Changing a nanobody at a helix and loop of a Paenibacillus enzyme

A lysine stands out from a helix at this site, offering both a long hydrocarbon stem and a positive tip. It belongs to the target, a catechol 2,3-dioxygenase-like enzyme of the lactoylglutathione lyase family from Paenibacillus. The binder is a nanobody. All structures and binding effects described here are computed, and none has been measured.

Target sequence: MNQMGSAAIVTSYIYIPVSDANRSGAWYAKHLGFQWNPELGQNIELRTTTGVWMFMRTDYPLPSAEDTARRPVFGLQVSDIQALHQSLQEQGQQVSAITEDEGGSIFVLTDPDGNQIEIWGGWPNLR

Starting nanobody: QVQLVESGGGLVQPGRSLRLSCAASGYTDDILYMAWYRQAPGKQRELVASIFFDDSTKYADSVKGRFTISRDNGKNTVYLQMNSLKPEDTAVYYCNVDATDYWGQGTQVTVSS

A model of the two together, with the target as the first chain:
Amino acid sequence: MNQMGSAAIVTSYIYIPVSDANRSGAWYAKHLGFQWNPELGQNIELRTTTGVWMFMRTDYPLPSAEDTARRPVFGLQVSDIQALHQSLQEQGQQVSAITEDEGGSIFVLTDPDGNQIEIWGGWPNLR
Amino acid sequence: QVQLVESGGGLVQPGRSLRLSCAASGYTDDILYMAWYRQAPGKQRELVASIFFDDSTKYADSVKGRFTISRDNGKNTVYLQMNSLKPEDTAVYYCNVDATDYWGQGTQVTVSS
């Protein structure tokens, strides 16, 4: 199979609006295992162990609680959705109930600034 | 119900040392990080030092090499060891937990000959 021509996609990244990069960086590192270097300054990089990059932005508008059409900013597939949900609940974090359908299990996690993250357990035992 | 109580400030001569303490009480969640801020008259509050849940630290350039932040193991108490104090360090020092809007009264540090 040939590669995609001369304009191959190299990687992806996500911006998240935050009010304080130290609080949010520590929060994502502690609760979701993101790698974070607090010495980096304004576009503070977060990485998962699988290489997805997130950049915290203090110059973007924060999510509004009045926006009833809010959607998750991004999603994370996790290896054990039940264990993560229980751990987050025990730590007092804002999580929805787990819901299930043909696409698997999901719940919504809300970060300290109101950003919603979809947590997904992966495709059911399918193929 | 969260309280932050700073102590250990005082009047000292340049070149001397002080050790500040901050006790956080009424806080029931795990703390992500603790920090010291300072505010001189007519200036904005500025971050001085932070210590994170994994014991990593961060310092303002103006205090690197002179100040050391530390905490009790597993406790909600943070310290600031301030060595080689300069008149420019004169300020009210505040601790903060997780960048919240809760602030204590602070502790005054005055460095004067």

Numbering runs sequentially along each chain rather than following an antibody scheme. The lysine is the target's Lys30, which shares its helix with Asn22, Arg23, Ala26, Trp27 and Ala29. Asp20 lies just before the helix, and a loop containing Trp36 to Leu40 follows it. The nanobody starts out contacting this surface through Asp30, Leu32 and Tyr33 in CDR1, Phe52 and Phe53 in CDR2, and Ala99 in CDR3. Every change is made in the binder, on the best design so far.

The first trial is Lys58Arg, in CDR2, where the lysine only grazes the target's Asn22, Pro38 and Glu39. The change seems to hurt predicted binding and is dropped. The variant has no reliable placement on the target. Since the charge is conserved, arginine's broader tip may be the difficulty.

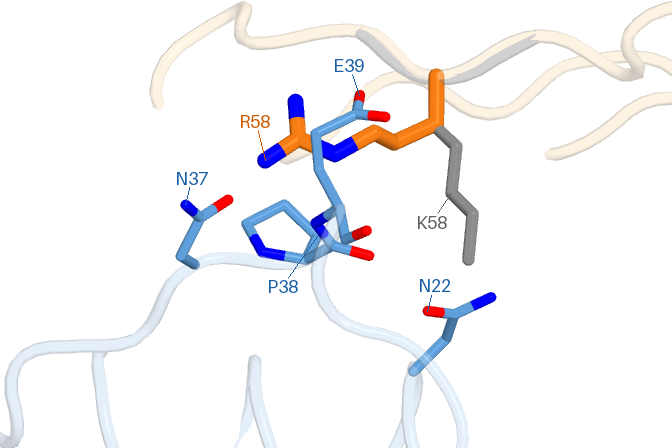
Lys58Arg overlaid on the earlier pose near Asn22, Pro38 and Glu39, with the old side chain gray, the new one orange and target residues blue. Only one of the repeated predictions is pictured each time, with dashes for its possible hydrogen bonds; only those that persist from model to model count as bonds in the text.

Next come Tyr33Asp and Phe53Tyr. Tyr33 rests against the target's Asn22 and Arg23, and Phe53 against Ala26, Ala29 and Lys30. I read the pair as a predicted loss, and the starting design stays. No dependable pose emerges. Removing one ring could cost packing, as could adding a hydroxyl to the other.

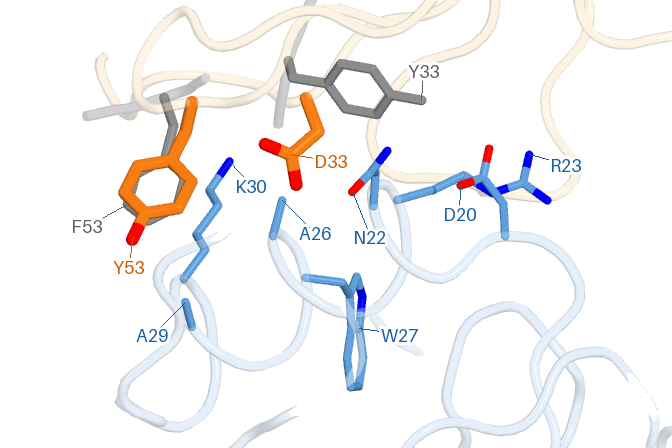
Tyr33Asp and Phe53Tyr beside target Asn22, Arg23, Ala26, Ala29 and Lys30.

Asp30Thr replaces a residue that leans on the target's Lys30 and forms a salt bridge with it. After this change the predicted affinity is lower, so aspartate stays. The pose is uncertain, but neutral threonine cannot make a salt bridge, which probably matters.

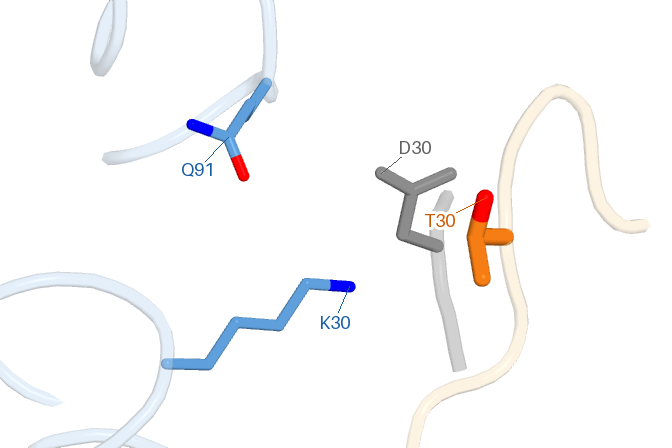
Asp30Thr overlaid on the earlier pose near target Lys30 and Gln91.

Phe53Leu swaps the ring covering the target's Ala26, Ala29 and Lys30 for a branched chain. The variant looks like a worse binder in the prediction and is set aside. Its position is unresolved. Alanines leave a shallow surface on a helix, and leucine may be too small to cover it.

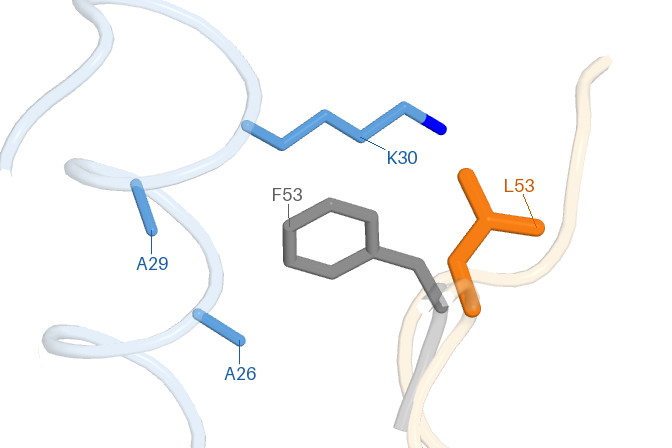
Phe53Leu overlaid on the earlier pose at target Ala26, Ala29 and Lys30.

Tyr33Leu and Phe53Arg remove the ring on the target's Asn22 and Arg23 and the ring on Ala26, Ala29 and Lys30. Together they are predicted to leave a poorer binder, and neither is kept. The complex cannot be modelled with confidence. Lost aromatic surface or a positive charge near Lys30 could be responsible.

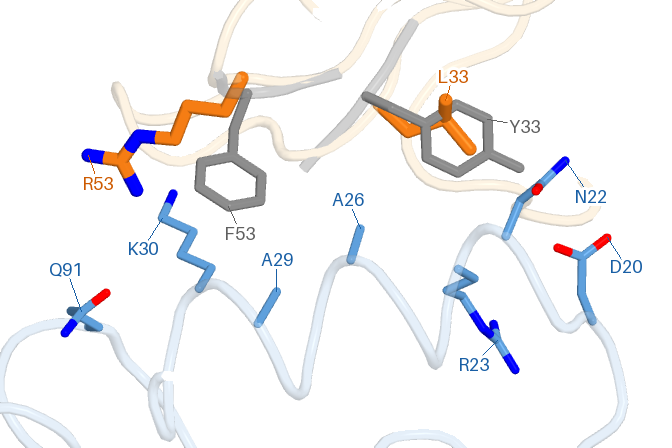
Tyr33Leu and Phe53Arg overlaid on the earlier pose near target Asn22, Arg23, Ala26 and Lys30.

The following trial combines Met34Glu with Ala99Gly. Met34, in CDR1, has no stable contact with the target, while Ala99 sits against its Asp20 and Arg23. The pair greatly strengthens predicted binding, and both changes go forward. Glu34 also makes no stable contact, Gly99 merely brushes Asp20, and the binder's Leu32 loses its packing on Lys30. These contacts do not explain the gain, and neither change can be credited alone.

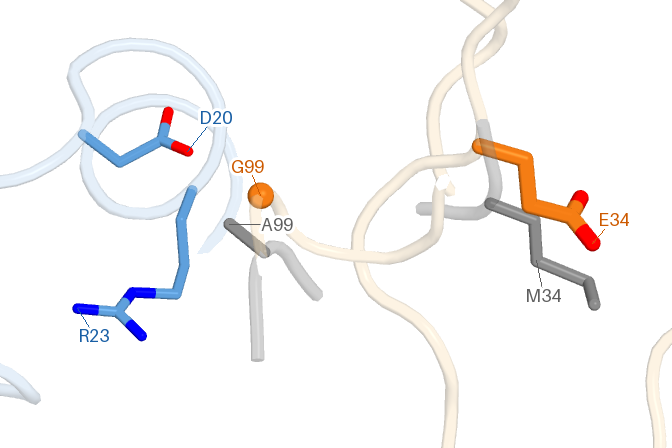
Met34Glu and Ala99Gly, with target Asp20 and Arg23.

Ser56Arg lengthens a CDR2 residue that has no lasting contact with the target. It seems to help predicted binding and joins the best design so far. Arg56 hydrogen-bonds to the backbone of the target's Trp36 and lies against Trp36 and Pro38. The likely advantage is reach: arginine can deliver a hydrogen-bond donor to a loop that serine falls short of.

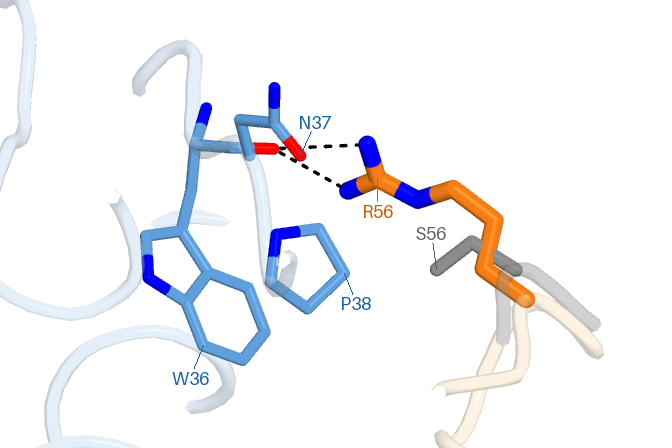
Ser56Arg beside target Trp36, Asn37 and Pro38.

Asp30Tyr and Asp98Asn remove two negative charges. In the current model, Asp30 lightly touches the target's Lys30 and Gln93, and Asp98, in CDR3, skims Asp20 and Arg23. As I see it, this is a large predicted loss, and both aspartates stay. No trustworthy pose is found. Either charge may help attract the target's Lys30 or Arg23 even without close contact.

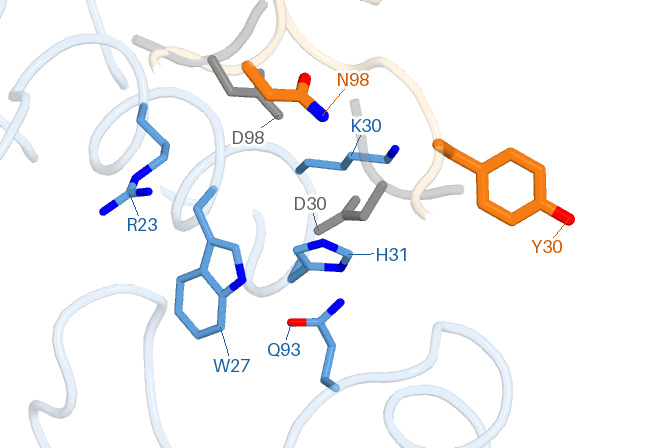
Asp30Tyr and Asp98Asn overlaid on the earlier pose near target Arg23, Lys30 and Gln93.

Phe53Tyr now appears alone, at the ring that lies on the target's Ala26, Ala29 and Lys30. Afterward the computed affinity is much lower, and the change is discarded. The variant cannot be placed reliably. Only a hydroxyl has been added, so I suspect it crowds the helix or is buried without a partner.

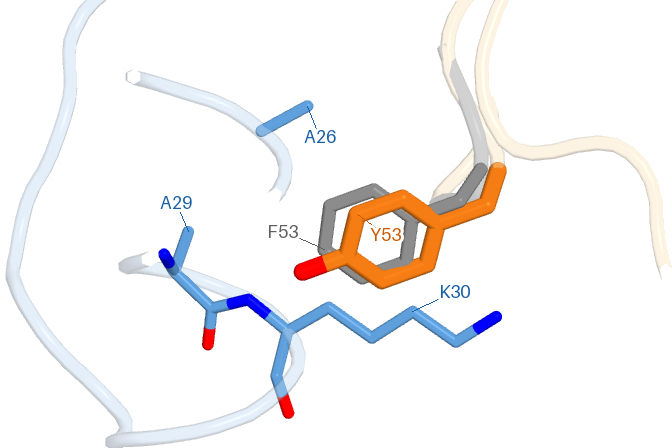
Phe53Tyr overlaid on the earlier pose at target Ala26, Ala29 and Lys30.

Phe53Trp is paired with Lys58Val. Phe53 covers the same three helix residues, and Lys58 by now rests on the target's Pro38 and hydrogen-bonds to its backbone. The modelled variant looks like a better binder and becomes the best design so far. Trp53 keeps the contacts with Ala26, Ala29 and Lys30, while Val58 gives up the hydrogen bond and nestles against Pro38, Glu39 and Leu40. A broader ring on the helix, a compact nonpolar group on the loop, or both may account for the gain.

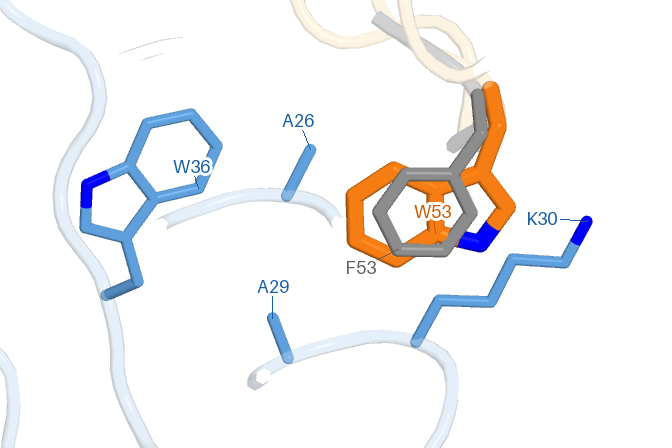
Phe53Trp with target Ala26, Ala29, Lys30 and Trp36.

Phe52Ser removes a ring that contacts the target's Asn22, Trp36 and Pro38. Against the best design so far, it is predicted to give a much poorer binder, so phenylalanine stays. Ser52 hardly reaches Trp36. The binder's Tyr33 trades its hydrogen bond with Asp20 for one with Asn22, Asp30 loses its hydrogen bond to Gln93, and Leu32 comes off Arg23. The ring probably fills the space between helix and loop and steadies the surrounding contacts.

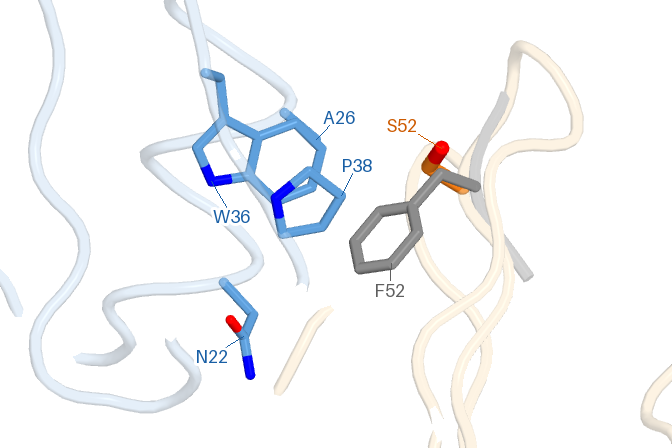
Phe52Ser among target Asn22, Ala26, Trp36 and Pro38.

Leu32Gln puts an amide where leucine fits against the target's Arg23, Ala26, Trp27 and Lys30. It sharply weakens predicted binding and is not kept. The pose becomes uncertain. Those residues offer a methyl group, a ring and two hydrocarbon stems, which likely suit a compact nonpolar partner.

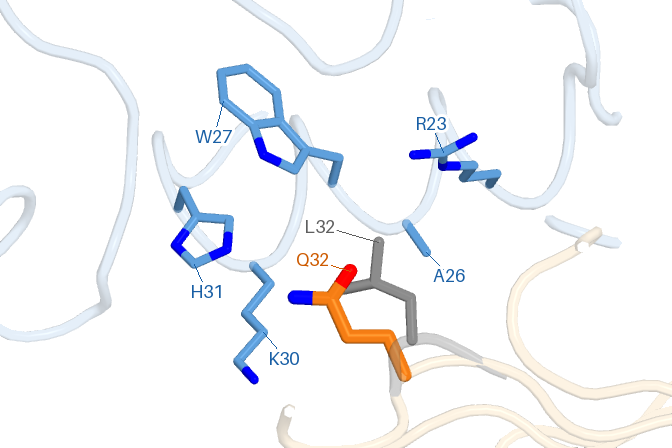
Leu32Gln overlaid on the earlier pose at target Arg23, Ala26, Trp27 and Lys30.

Phe52Leu and Trp53Tyr alter neighboring rings, the first on the target's Asn22, Trp36 and Pro38, the second on Ala26, Ala29 and Lys30. They seem to hurt predicted binding badly and are dropped. Leu52 loses Asn22, and Tyr53 retains only Lys30. The binder's framework Leu47 picks up Leu40, but the links from Asp30 to Gln93 and from Leu32 to Arg23 disappear. Thinner coverage of the helix is a plausible cause.

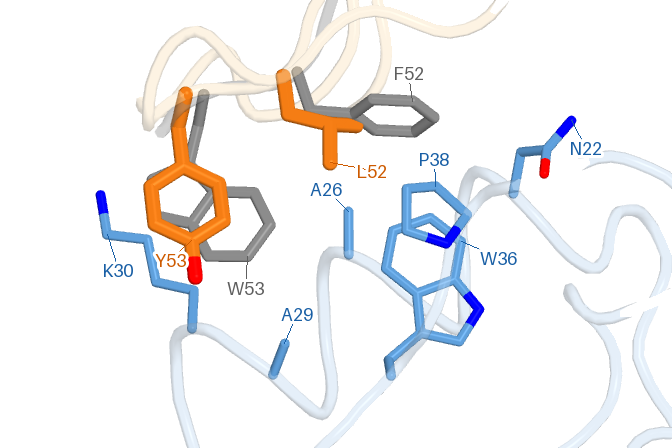
Phe52Leu and Trp53Tyr near target Asn22, Ala26, Lys30, Trp36 and Pro38.

Arg56Phe comes with Asp98Glu. Arg56 hydrogen-bonds to the target's Trp36 backbone and touches Pro38, while Asp98 is only marginally in contact with Asp20 and Arg23. I take this as a large predicted loss, and neither change carries forward. Phe56 keeps Pro38 but cannot make the hydrogen bond, and Glu98 settles against Arg23. The missing bond may matter, though the glutamate could contribute too.

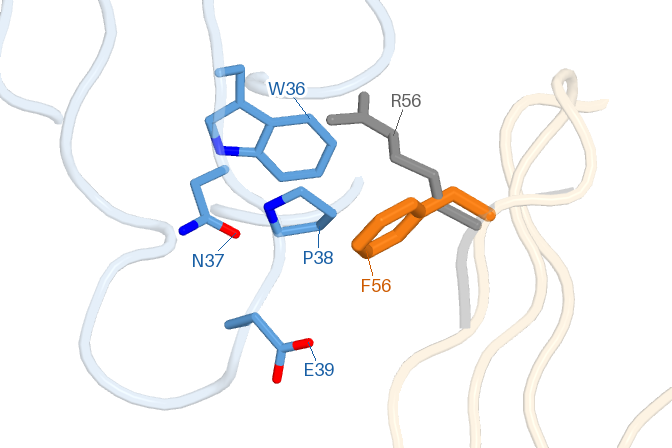
Arg56Phe beside the target loop from Trp36 to Glu39.

Asp30Met and Arg56Asp replace two polar anchors. Asp30 currently forms a salt bridge with the target's Lys30 and a hydrogen bond with Gln93, and Arg56 holds the Trp36 backbone and Pro38. After these changes the predicted affinity is far lower, and both are rejected. The nanobody adopts a different pose, with Met30 making no steady contact and Asp56 pairing with Lys30. That salt bridge apparently cannot make up for the original arrangement.

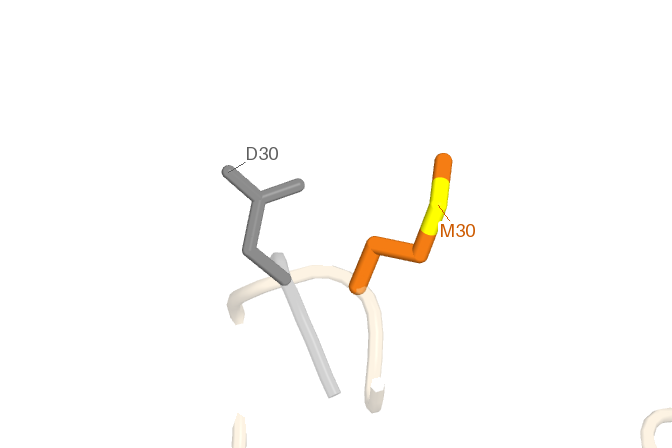
Asp30Met with the old binder overlaid on the new pose, and no target residue close enough to draw.

Phe52Tyr and Gly99Lys enlarge the ring on the target's Asn22, Trp36 and Pro38 and the glycine that brushes Asp20. The variant looks like a worse binder in the model and is set aside. Tyr52 exchanges Asn22 for Ala26, and Lys99 forms a salt bridge with Asp20. However, Asp30 lets go of the target's Gln93 and Leu32 of its Arg23, suggesting that added bulk at either position nudges CDR1 out of place.

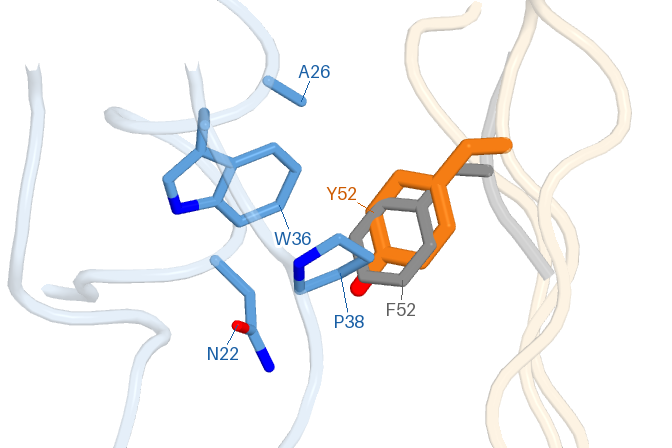
Phe52Tyr among target Asn22, Ala26, Trp36 and Pro38.

Tyr33Arg replaces a residue that hydrogen-bonds to the target's Asp20 and rests on Asn22 and Arg23. It is predicted to leave a much poorer binder, and tyrosine stays. No convincing pose results. Arginine could in principle pair with Asp20, but it lacks the aromatic ring and may be repelled by Arg23.

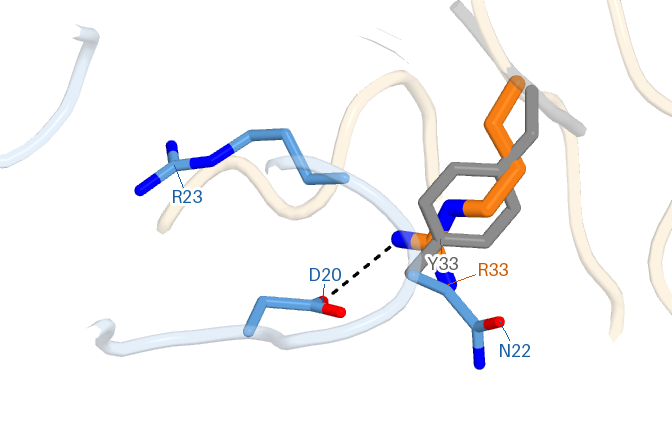
Tyr33Arg near target Asp20, Asn22 and Arg23.

Leu32Phe and Tyr33Pro change adjacent CDR1 residues. Leu32 contacts the target's Arg23, Ala26, Trp27 and Lys30, and Tyr33 contacts Asp20, Asn22 and Arg23. The pair greatly weakens predicted binding and is dropped. The pose shifts, and neither new residue holds a contact. Phenylalanine may be too bulky, or proline may distort the loop while removing tyrosine's interactions.

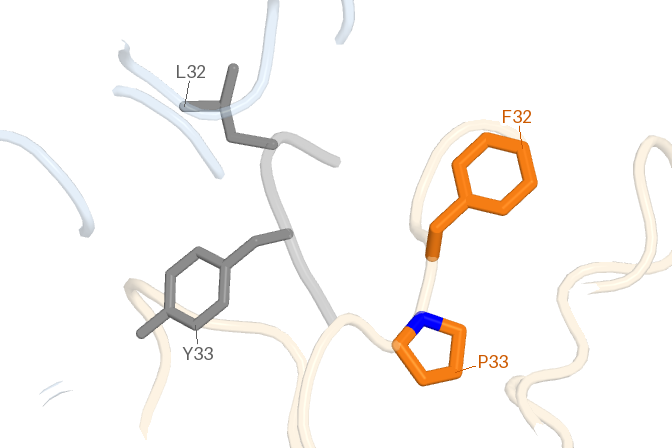
Leu32Phe and Tyr33Pro with the old binder overlaid on the new pose, and no target residue close enough to draw.

Leu32Asp and Asp98Glu change the leucine on the target's Arg23, Ala26, Trp27 and Lys30 and the aspartate skimming Asp20 and Arg23. They seem to hurt predicted binding severely and are not kept. Asp32 forms a salt bridge with Lys30 in place of leucine's packing, and Glu98 only grazes Arg23. The binder's Leu47 gains Leu40, while Asp30 loses its hydrogen bond to Gln93. The lost nonpolar packing probably outweighs the new charge pair, although Asp98Glu is never tested alone.

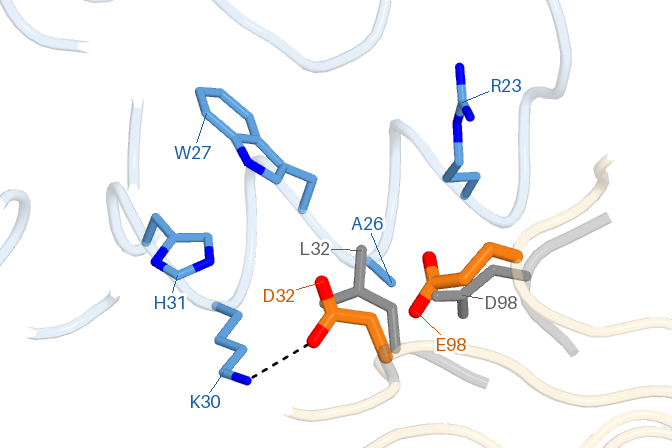
Leu32Asp and Asp98Glu near target Arg23, Ala26, Trp27 and Lys30.

The best design overall carries Met34Glu, Phe53Trp, Ser56Arg, Lys58Val and Ala99Gly. It is predicted to bind far better than the starting nanobody, and its interface is modelled with confidence.

Final nanobody: QVQLVESGGGLVQPGRSLRLSCAASGYTDDILYEAWYRQAPGKQRELVASIFWDDRTVYADSVKGRFTISRDNGKNTVYLQMNSLKPEDTAVYYCNVDGTDYWGQGTQVTVSS

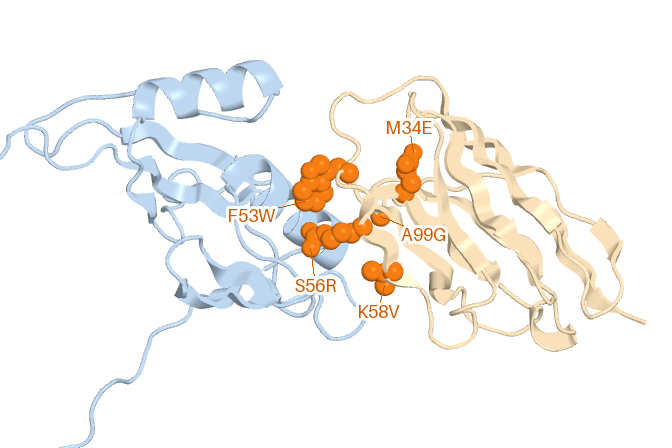
The whole final complex, with the target pale blue, the binder pale orange and the side chains that differ from the start as orange spheres.

Along the target's helix, the predictions favor close packing flanked by polar contacts. That means a compact nonpolar Leu32 against Arg23, Ala26, Trp27 and Lys30, and a broad ring such as Trp53 over Ala26, Ala29 and Lys30. Acidic Asp30 pairs with the target's Lys30 and Gln93, while Tyr33 offers a ring to Asn22 and Arg23 and a hydrogen bond to Asp20.

Toward the target's loop, they favor Phe52 spanning Asn22, Trp36 and Pro38, and a long donor, Arg56, reaching the Trp36 backbone. Nonpolar Val58 lies on Pro38 to Leu40, and the binder's framework Lys64 forms a salt bridge with Glu39. Glu34 and Gly99 are supported only as a pair, as are Trp53 and Val58.

The predictions argue against tyrosine or leucine at binder position 53, polar residues at 32, giving up the rings at 33 and 52, and removing the charge at 30. They also give no reason to chase salt bridges at the expense of existing contacts: the variants that gain one through position 32, 56 or 99 are all expected to bind less well.